Mutations in a minibinder against a Sphingobacterium PepSY-like protein

Target, a putative beta-lactamase-inhibitor-like PepSY-like domain-containing protein from Sphingobacterium, or possibly one domain of it: MNLKKIWIAMLIMLPYLATVRAADKPIPFSKLPQKAQQFFEAYFSHDDIVKISVDNPYFFGTEYEVVLKDGSKIEFASQGDWLEVKMKNKAVPLPVVPKNIMQYLKKSFPDTFVTSMKKKGLLYKVKISNALELEFSRQGKFLRFDD

Starting binder, 80 residues: DEEEDFSALEAEQLAMSQEERLADLPKMIRRFGKSVRKLRRLLAESKENGGKNAREVRQQKVVVRVQAAQIRMLIRIIRQ

Backbone model:
């Protein structure tokens, strides 16, 4: 196997990967994974739902997205675990945010609230109301400010 | 500072090779430089508006202080 030819083929394929993504398909709430349904019902209202969609990116597997009337959105993995909770000009529900992350934020930025929580690799990416982005470990320990 | 818990960042840095740490340091310095420039702008605005943006100044001072402490920690780790 020629590794150089593999790297060249990957570089040629990069523009095509951007265009291979399957189109979003609207689905009813009952087609969300059960875990996603339970999470949504615990923190959000059915009356706020504008759109629910499923996306099957070529390399990343099935993801689900719920869009709310105010522009907020929640994303779920194929098994129903939440991936991102993004609120438009309001707080992410407190139980979604790990307690030690809230403790750090209340100490360091007491007059702010969390507007976005995202799971990315081994990190939580957190956005607060003054537009700062912070990274925490999955155990909730502060790492850095991000841009 | 001594009161901040940087144990997760420290563990991340200790798990790196020395080459990786030296590559990471310029990124941290660039982020710090951006944060300092923003603080200078907010301070100049505070002088012009009689302190109306004091909350933003206070918040940006936290960012600058934390980043400076993290850079000092990385330099200590690099020195071994």

The site comprised a hydrophobic patch of target residues Phe109, Leu132, Phe142, Leu143 and Phe145, together with the polar or charged Asp111, Asn130, Lys141, Arg144, Asp146 and Asp147. The starting binder met it with helix 3, the N-terminal loop and helix 1, while helix 2 added salt bridges. All structures and binding effects described here were computed, and none was measured. A script chose the mutations and built each variant on the best design so far.

Variant 1 carried R58I in helix 3, where binder Arg58 had formed a salt bridge with target Asp111. Against the starting design, predicted binding was far worse. No reliable bound arrangement emerged, so the contacts of Ile58 could not be assigned. Isoleucine has neither the reach nor the charge of arginine, and losing the ion pair was a likely cause.

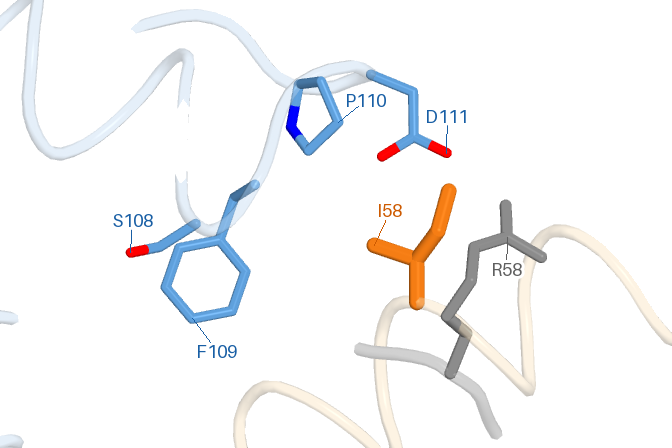
R58I near target Phe109, Pro110 and Asp111, with the old side chain in gray, the new one in orange and target residues in blue. Each close-up shows one of several predicted models, with close polar atoms joined by dashes; the text counts only contacts that most of the models share.

Variant 2 combined L9I, R55Y and Q70V. Binder Leu9 had grazed target Phe142, Leu143 and Arg144, Arg55 had lain against target Asp111 in a salt bridge, and Gln70 had hydrogen-bonded to the backbone of target Leu143. With these mutations, predicted binding weakened sharply. The binder could not be placed with confidence. Tyrosine cannot keep the salt bridge, nor valine a side-chain hydrogen bond, so either loss may have mattered.

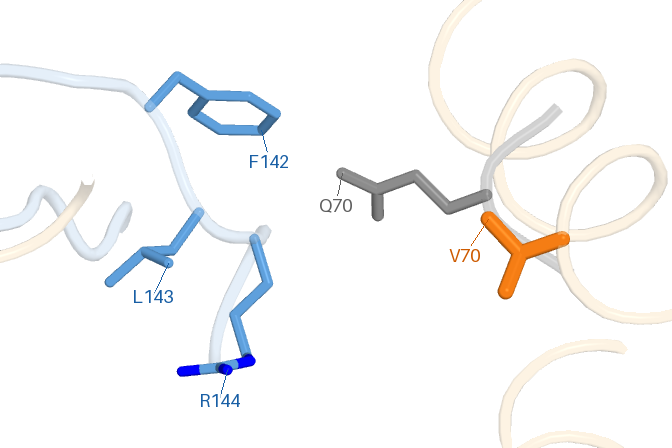
Q70V near target Phe142, Leu143 and Arg144.

Variant 3 introduced E12G, Q59A and Q70D. Binder Glu12 had paired with target Arg144, Gln59 had touched target Phe109 and hydrogen-bonded to Asn130, and Gln70 had bonded to the target backbone at Leu143. Computed affinity stood far below that of the starting design, and the complex was too uncertain to interpret. Each mutation endangered a polar contact, and glycine may also have loosened helix 1, but their effects could not be separated.

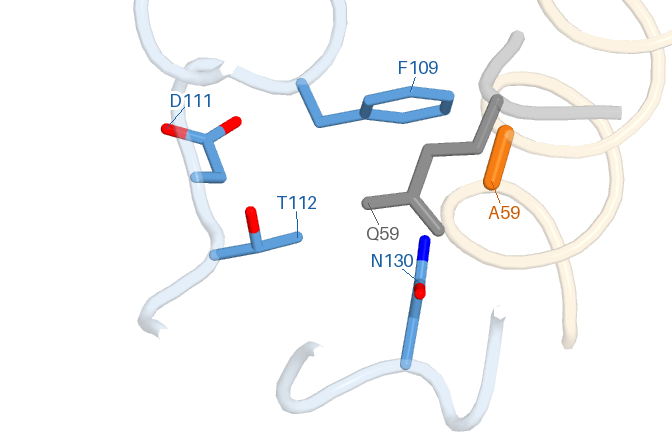
Q59A beside target Phe109 and Asn130.

Variant 4 paired F6L with L9I. Phe6, in the binder's N-terminal loop, had rested on target Phe142, which Leu9 only brushed. The model indicated a much weaker interface and gave no dependable placement. Loss of aromatic packing was a plausible explanation, although L9I, shared with variant 2, could also have contributed.

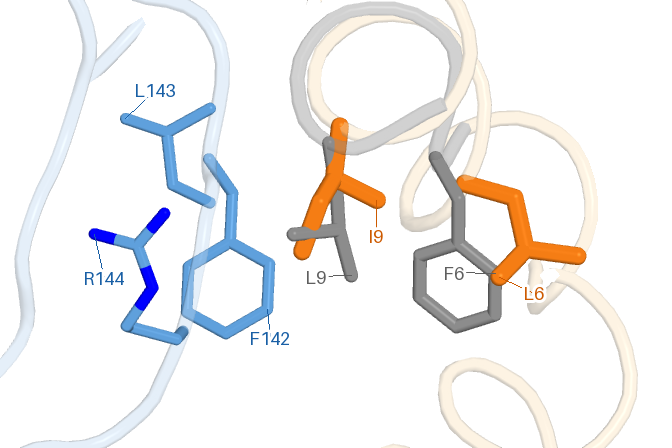
F6L and L9I with target Phe142, Leu143 and Arg144.

Variant 5 made the single mutation V62Q in helix 3, where binder Val62 had leaned on target Phe109. Carrying it, the binder was about unchanged in predicted binding, and the starting design was retained. Gln62 still lay against Phe109, although binder Ala8 lost its contact with target Leu143. The methylene groups of glutamine probably stood in for valine against the ring.

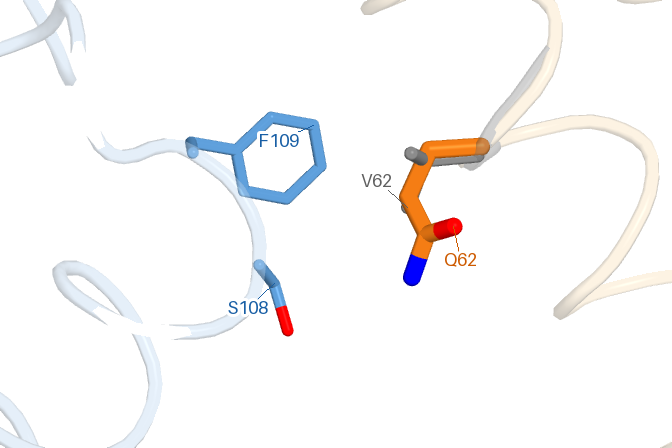
V62Q next to target Ser108 and Phe109.

Variant 6 contained E4L, A8D and R55K. Binder Glu4 had made marginal contact with target Tyr104 and Ser108, Ala8 in helix 1 had sat against target Lys141 and Leu143, and Arg55 had paired with target Asp111. Relative to the starting design, the prediction was far worse, with no trustworthy binding geometry. Aspartate may have fitted poorly where a methyl group had been, but the accompanying mutations left the cause open.

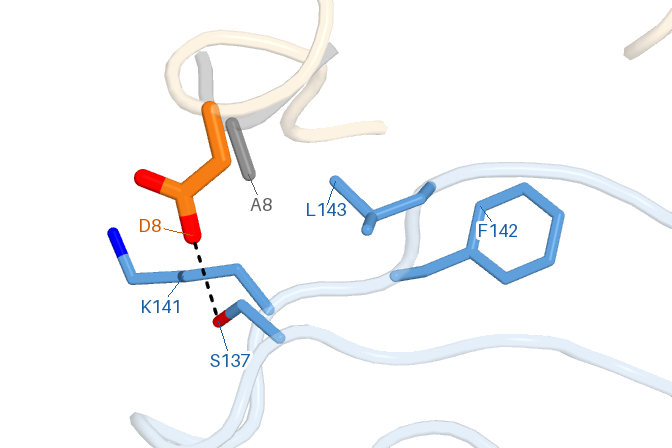
A8D near target Lys141, Phe142 and Leu143.

Variant 7 carried only A8Q, replacing the binder methyl group that touched target Lys141 and Leu143. With A8Q, modelled binding fell steeply, and the binder's position became uncertain. Because this mutation stood alone and added no charge, it suggested that helix 1 approached the target too closely here to admit a longer side chain.

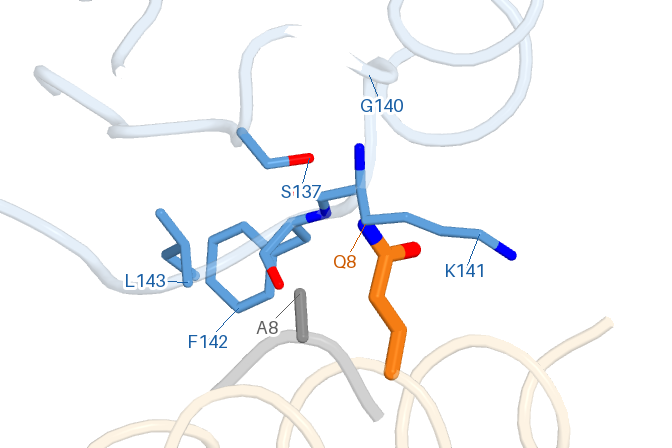
A8Q with target Ser137, Lys141 and Leu143.

Variant 8 brought together A8L, K34E and R55F. Alongside the packing of binder Ala8, these affected the salt bridges from Lys34 in helix 2 to target Asp147 and from Arg55 to target Asp111. Predicted affinity lay far below that of the starting design, and no new contacts could be read reliably. Crowding by leucine, repulsion between Glu34 and target Asp147, and the missing charge at position 55 were all possible causes.

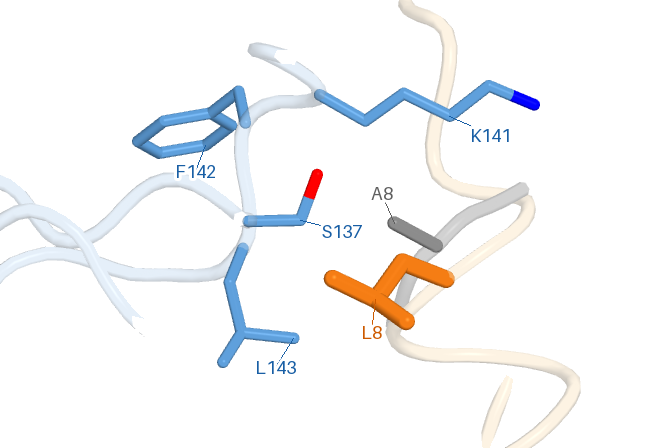
A8L beside target Lys141, Phe142 and Leu143.

Variant 9 combined R55K and Q59D in helix 3. Binder Arg55 had packed and ion-paired with target Asp111, while Gln59 had contacted target Phe109 and Asn130. The model indicated a stronger interface, and this became the best design so far. Lys55 still touched Asp111, without the salt bridge. Asp59 kept the Phe109 contact and the hydrogen bond to Asn130 but no longer packed against that residue. These contacts did not explain the gain, and neither mutation could be credited alone.

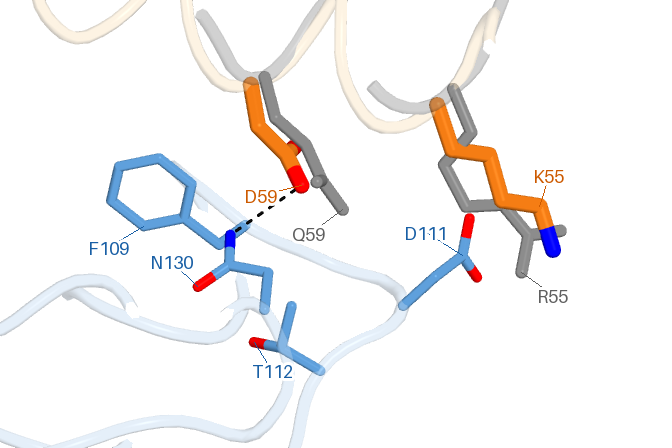
R55K and Q59D with target Phe109, Asp111 and Asn130.

Variant 10 added I75T to that design, at a helix 3 residue with no persistent target contact. Carrying it, the binder was predicted to be severely impaired in binding, and no convincing complex was obtained. Interface contacts offered no explanation. Threonine, being more polar and less suited to helices, may have disturbed the binder's own fold.

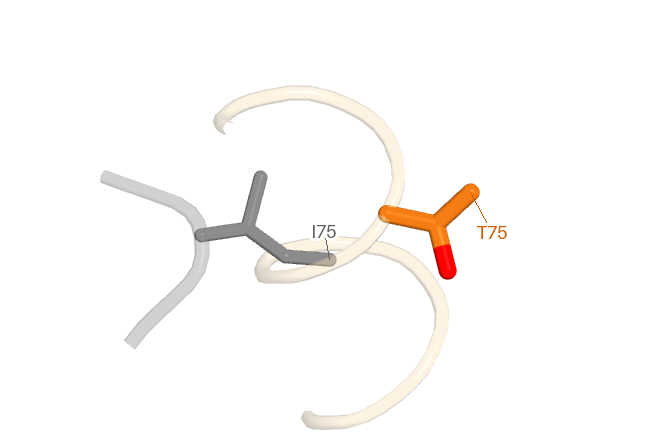
I75T, with no target residue near enough to be drawn.

Variant 11 joined A8E to the reversion D59Q. Binder Ala8 had touched target Lys141 and Leu143, and Asp59 had met target Phe109 and Asn130. Against variant 9, computed binding was far worse, and the binder's placement was unresolved. The reversion may have surrendered some of the earlier gain, but Gln59 had been compatible with a defined complex at the start. Suspicion therefore fell mainly on another enlargement of position 8.

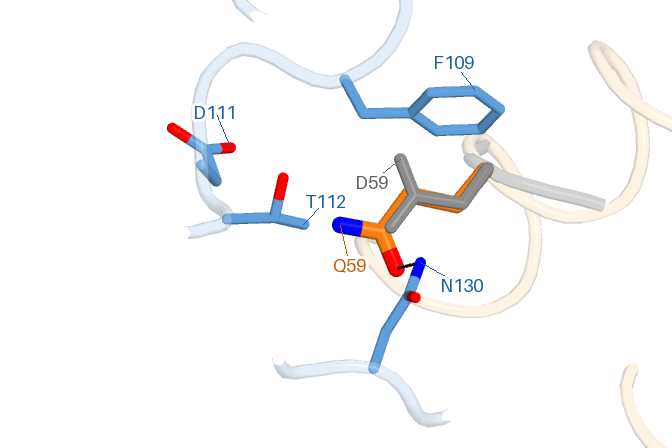
D59Q near target Phe109 and Asn130.

Variant 12 introduced L9W, L43Q and V66I. Binder Leu9 had only skimmed target Leu143 and Arg144, Leu43 in helix 2 had made no lasting target contact, and Val66 in helix 3 had rested on target Phe142 and Phe145. With these mutations, predicted binding improved over variant 9, and all three were carried forward. Trp9 packed against target Leu143, and Ile66 kept both phenylalanine contacts. Binder Ala8 no longer touched Leu143, and binder Arg31 was no longer close to the like-charged target Arg144. The broad indole ring and the eased repulsion could both have helped, though no mutation was isolated.

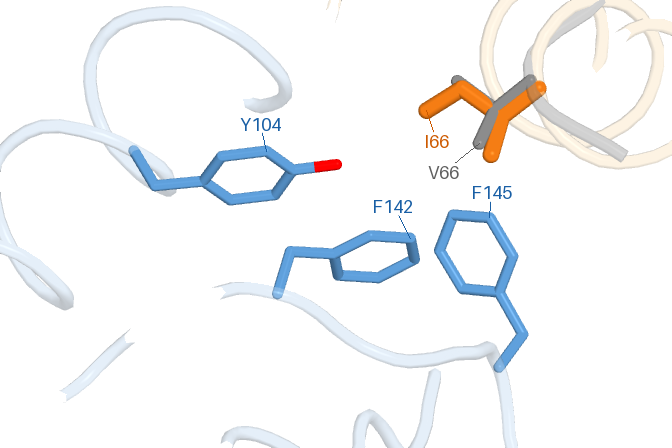
V66I among target Tyr104, Phe142 and Phe145.

Variant 13 carried E2D in the N-terminal loop, where binder Glu2 had lain against target Lys107 in a salt bridge. Expected affinity stood about level with that of variant 12, which remained the best design so far. The shorter Asp2 made no consistent target contact. The salt bridge thus seemed to contribute little, as is common for exposed ion pairs near a chain end.

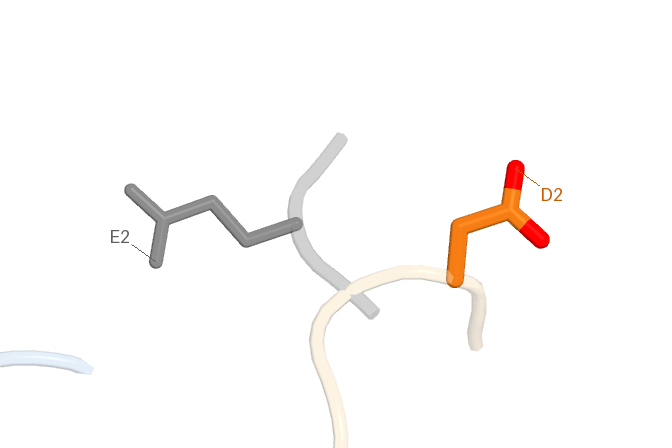
E2D, with no target residue within drawing range.

Variant 14 made the mutation Q67K in helix 3, where binder Gln67 had by then only glancing contact with target Phe145. In the model, it strengthened the interface, giving a new best design so far. Lys67 packed against Phe145 and formed a salt bridge with target Asp147. Lysine probably suited this spot because its hydrocarbon stem could cover the ring while its amine reached the carboxylate.

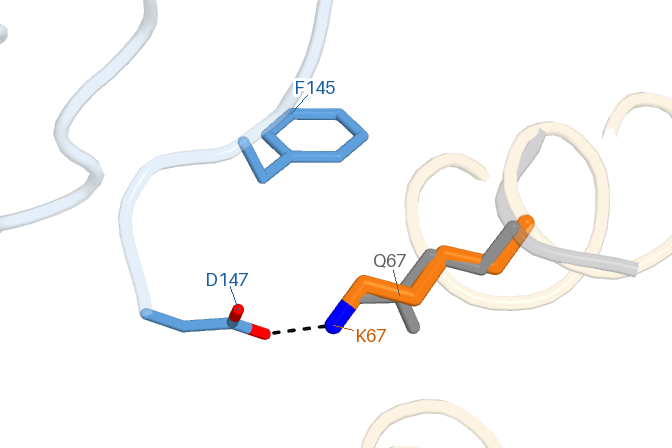
Q67K with target Phe145 and Asp147.

Variant 15 carried the reversion I66V, at the binder residue lying on target Phe142 and Phe145. With valine restored, the binder was essentially unchanged from variant 14 in predicted binding, and Ile66 was kept. Val66 touched the same rings, although binder Val63 lost contact with target Phe109. Either branched side chain appeared adequate, suggesting that the gain in variant 12 owed more to L9W or L43Q.

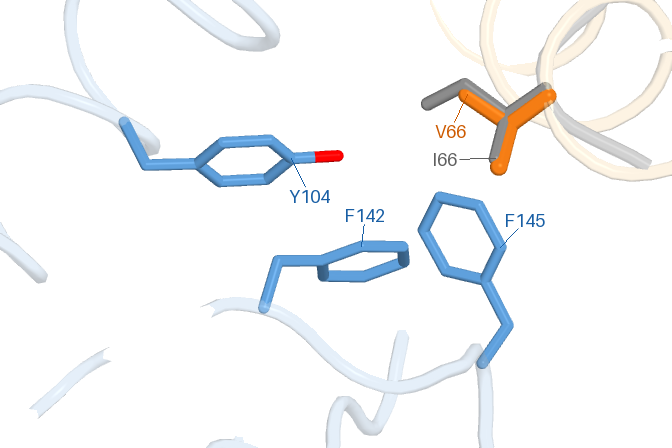
I66V beside target Tyr104, Phe142 and Phe145.

Variant 16 combined E12Q, R58E and D59E. Binder Glu12 had touched target Leu143 and paired with Arg144, Arg58 had paired with target Asp111, and Asp59 had contacted target Phe109 and Asn130. Against variant 14, predicted binding was worse, and the mutations were dropped. Gln12 made a hydrogen bond to Arg144 in place of the salt bridge, and Glu58 had no stable target partner. Glu59 packed against Phe109 and Asn130 and kept the hydrogen bond, while binder Lys55 gained one to the backbone of Asp111. The lost salt bridges probably outweighed these additions.

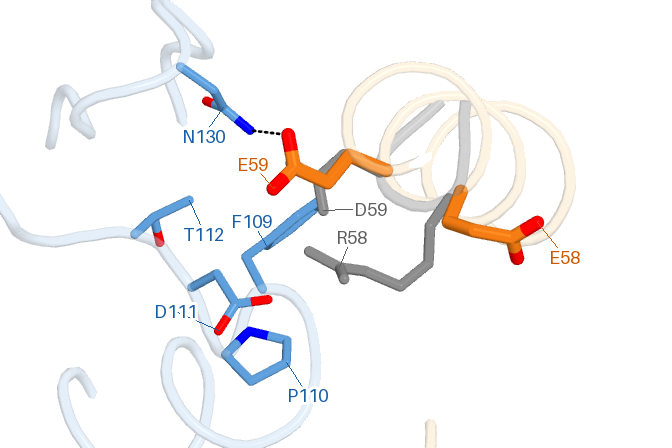
R58E and D59E near target Phe109, Asp111 and Asn130.

The best design overall was variant 14, carrying L9W, L43Q, R55K, Q59D, V66I and Q67K. It was predicted to bind far better than the starting design, and its interface was modelled with confidence.

Final sequence: DEEEDFSAWEAEQLAMSQEERLADLPKMIRRFGKSVRKLRRLQAESKENGGKNAKEVRDQKVVVRIKAAQIRMLIRIIRQ

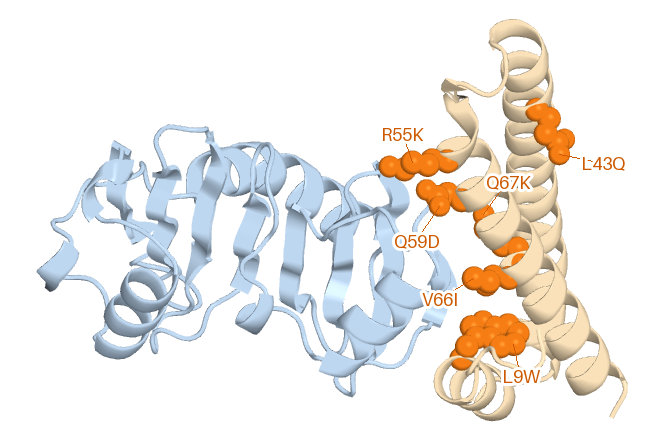
The whole final complex, with the target in pale blue, the binder in pale orange and side chains that differ from the start as orange spheres.

Taken together, the predictions favored a binder whose helix 3 covered target Phe109, Leu132, Phe142 and Phe145 with aliphatic side chains at positions 62, 63 and 66, with glutamine tolerated at 62 and either valine or isoleucine at 66. Lysine at binder position 67, spanning target Phe145 and Asp147, was the one gain traced to a single mutation. The favored design also set binder Phe6 and Trp9 on target Phe142 and Leu143, Lys55 on target Asp111, and the hydrogen-bonding Asp59 and Gln70 on target Asn130 and the Leu143 backbone, although these positions were varied only in combinations.

Around the hydrophobic patch, the predictions favored complementary charges, notably binder Arg58 opposite target Asp111 and, less directly shown, binder Glu12 opposite target Arg144. They argued against removing those charges, against side chains larger than alanine at binder position 8, and against threonine in place of binder Ile75, even though that residue made no sustained contact with the target.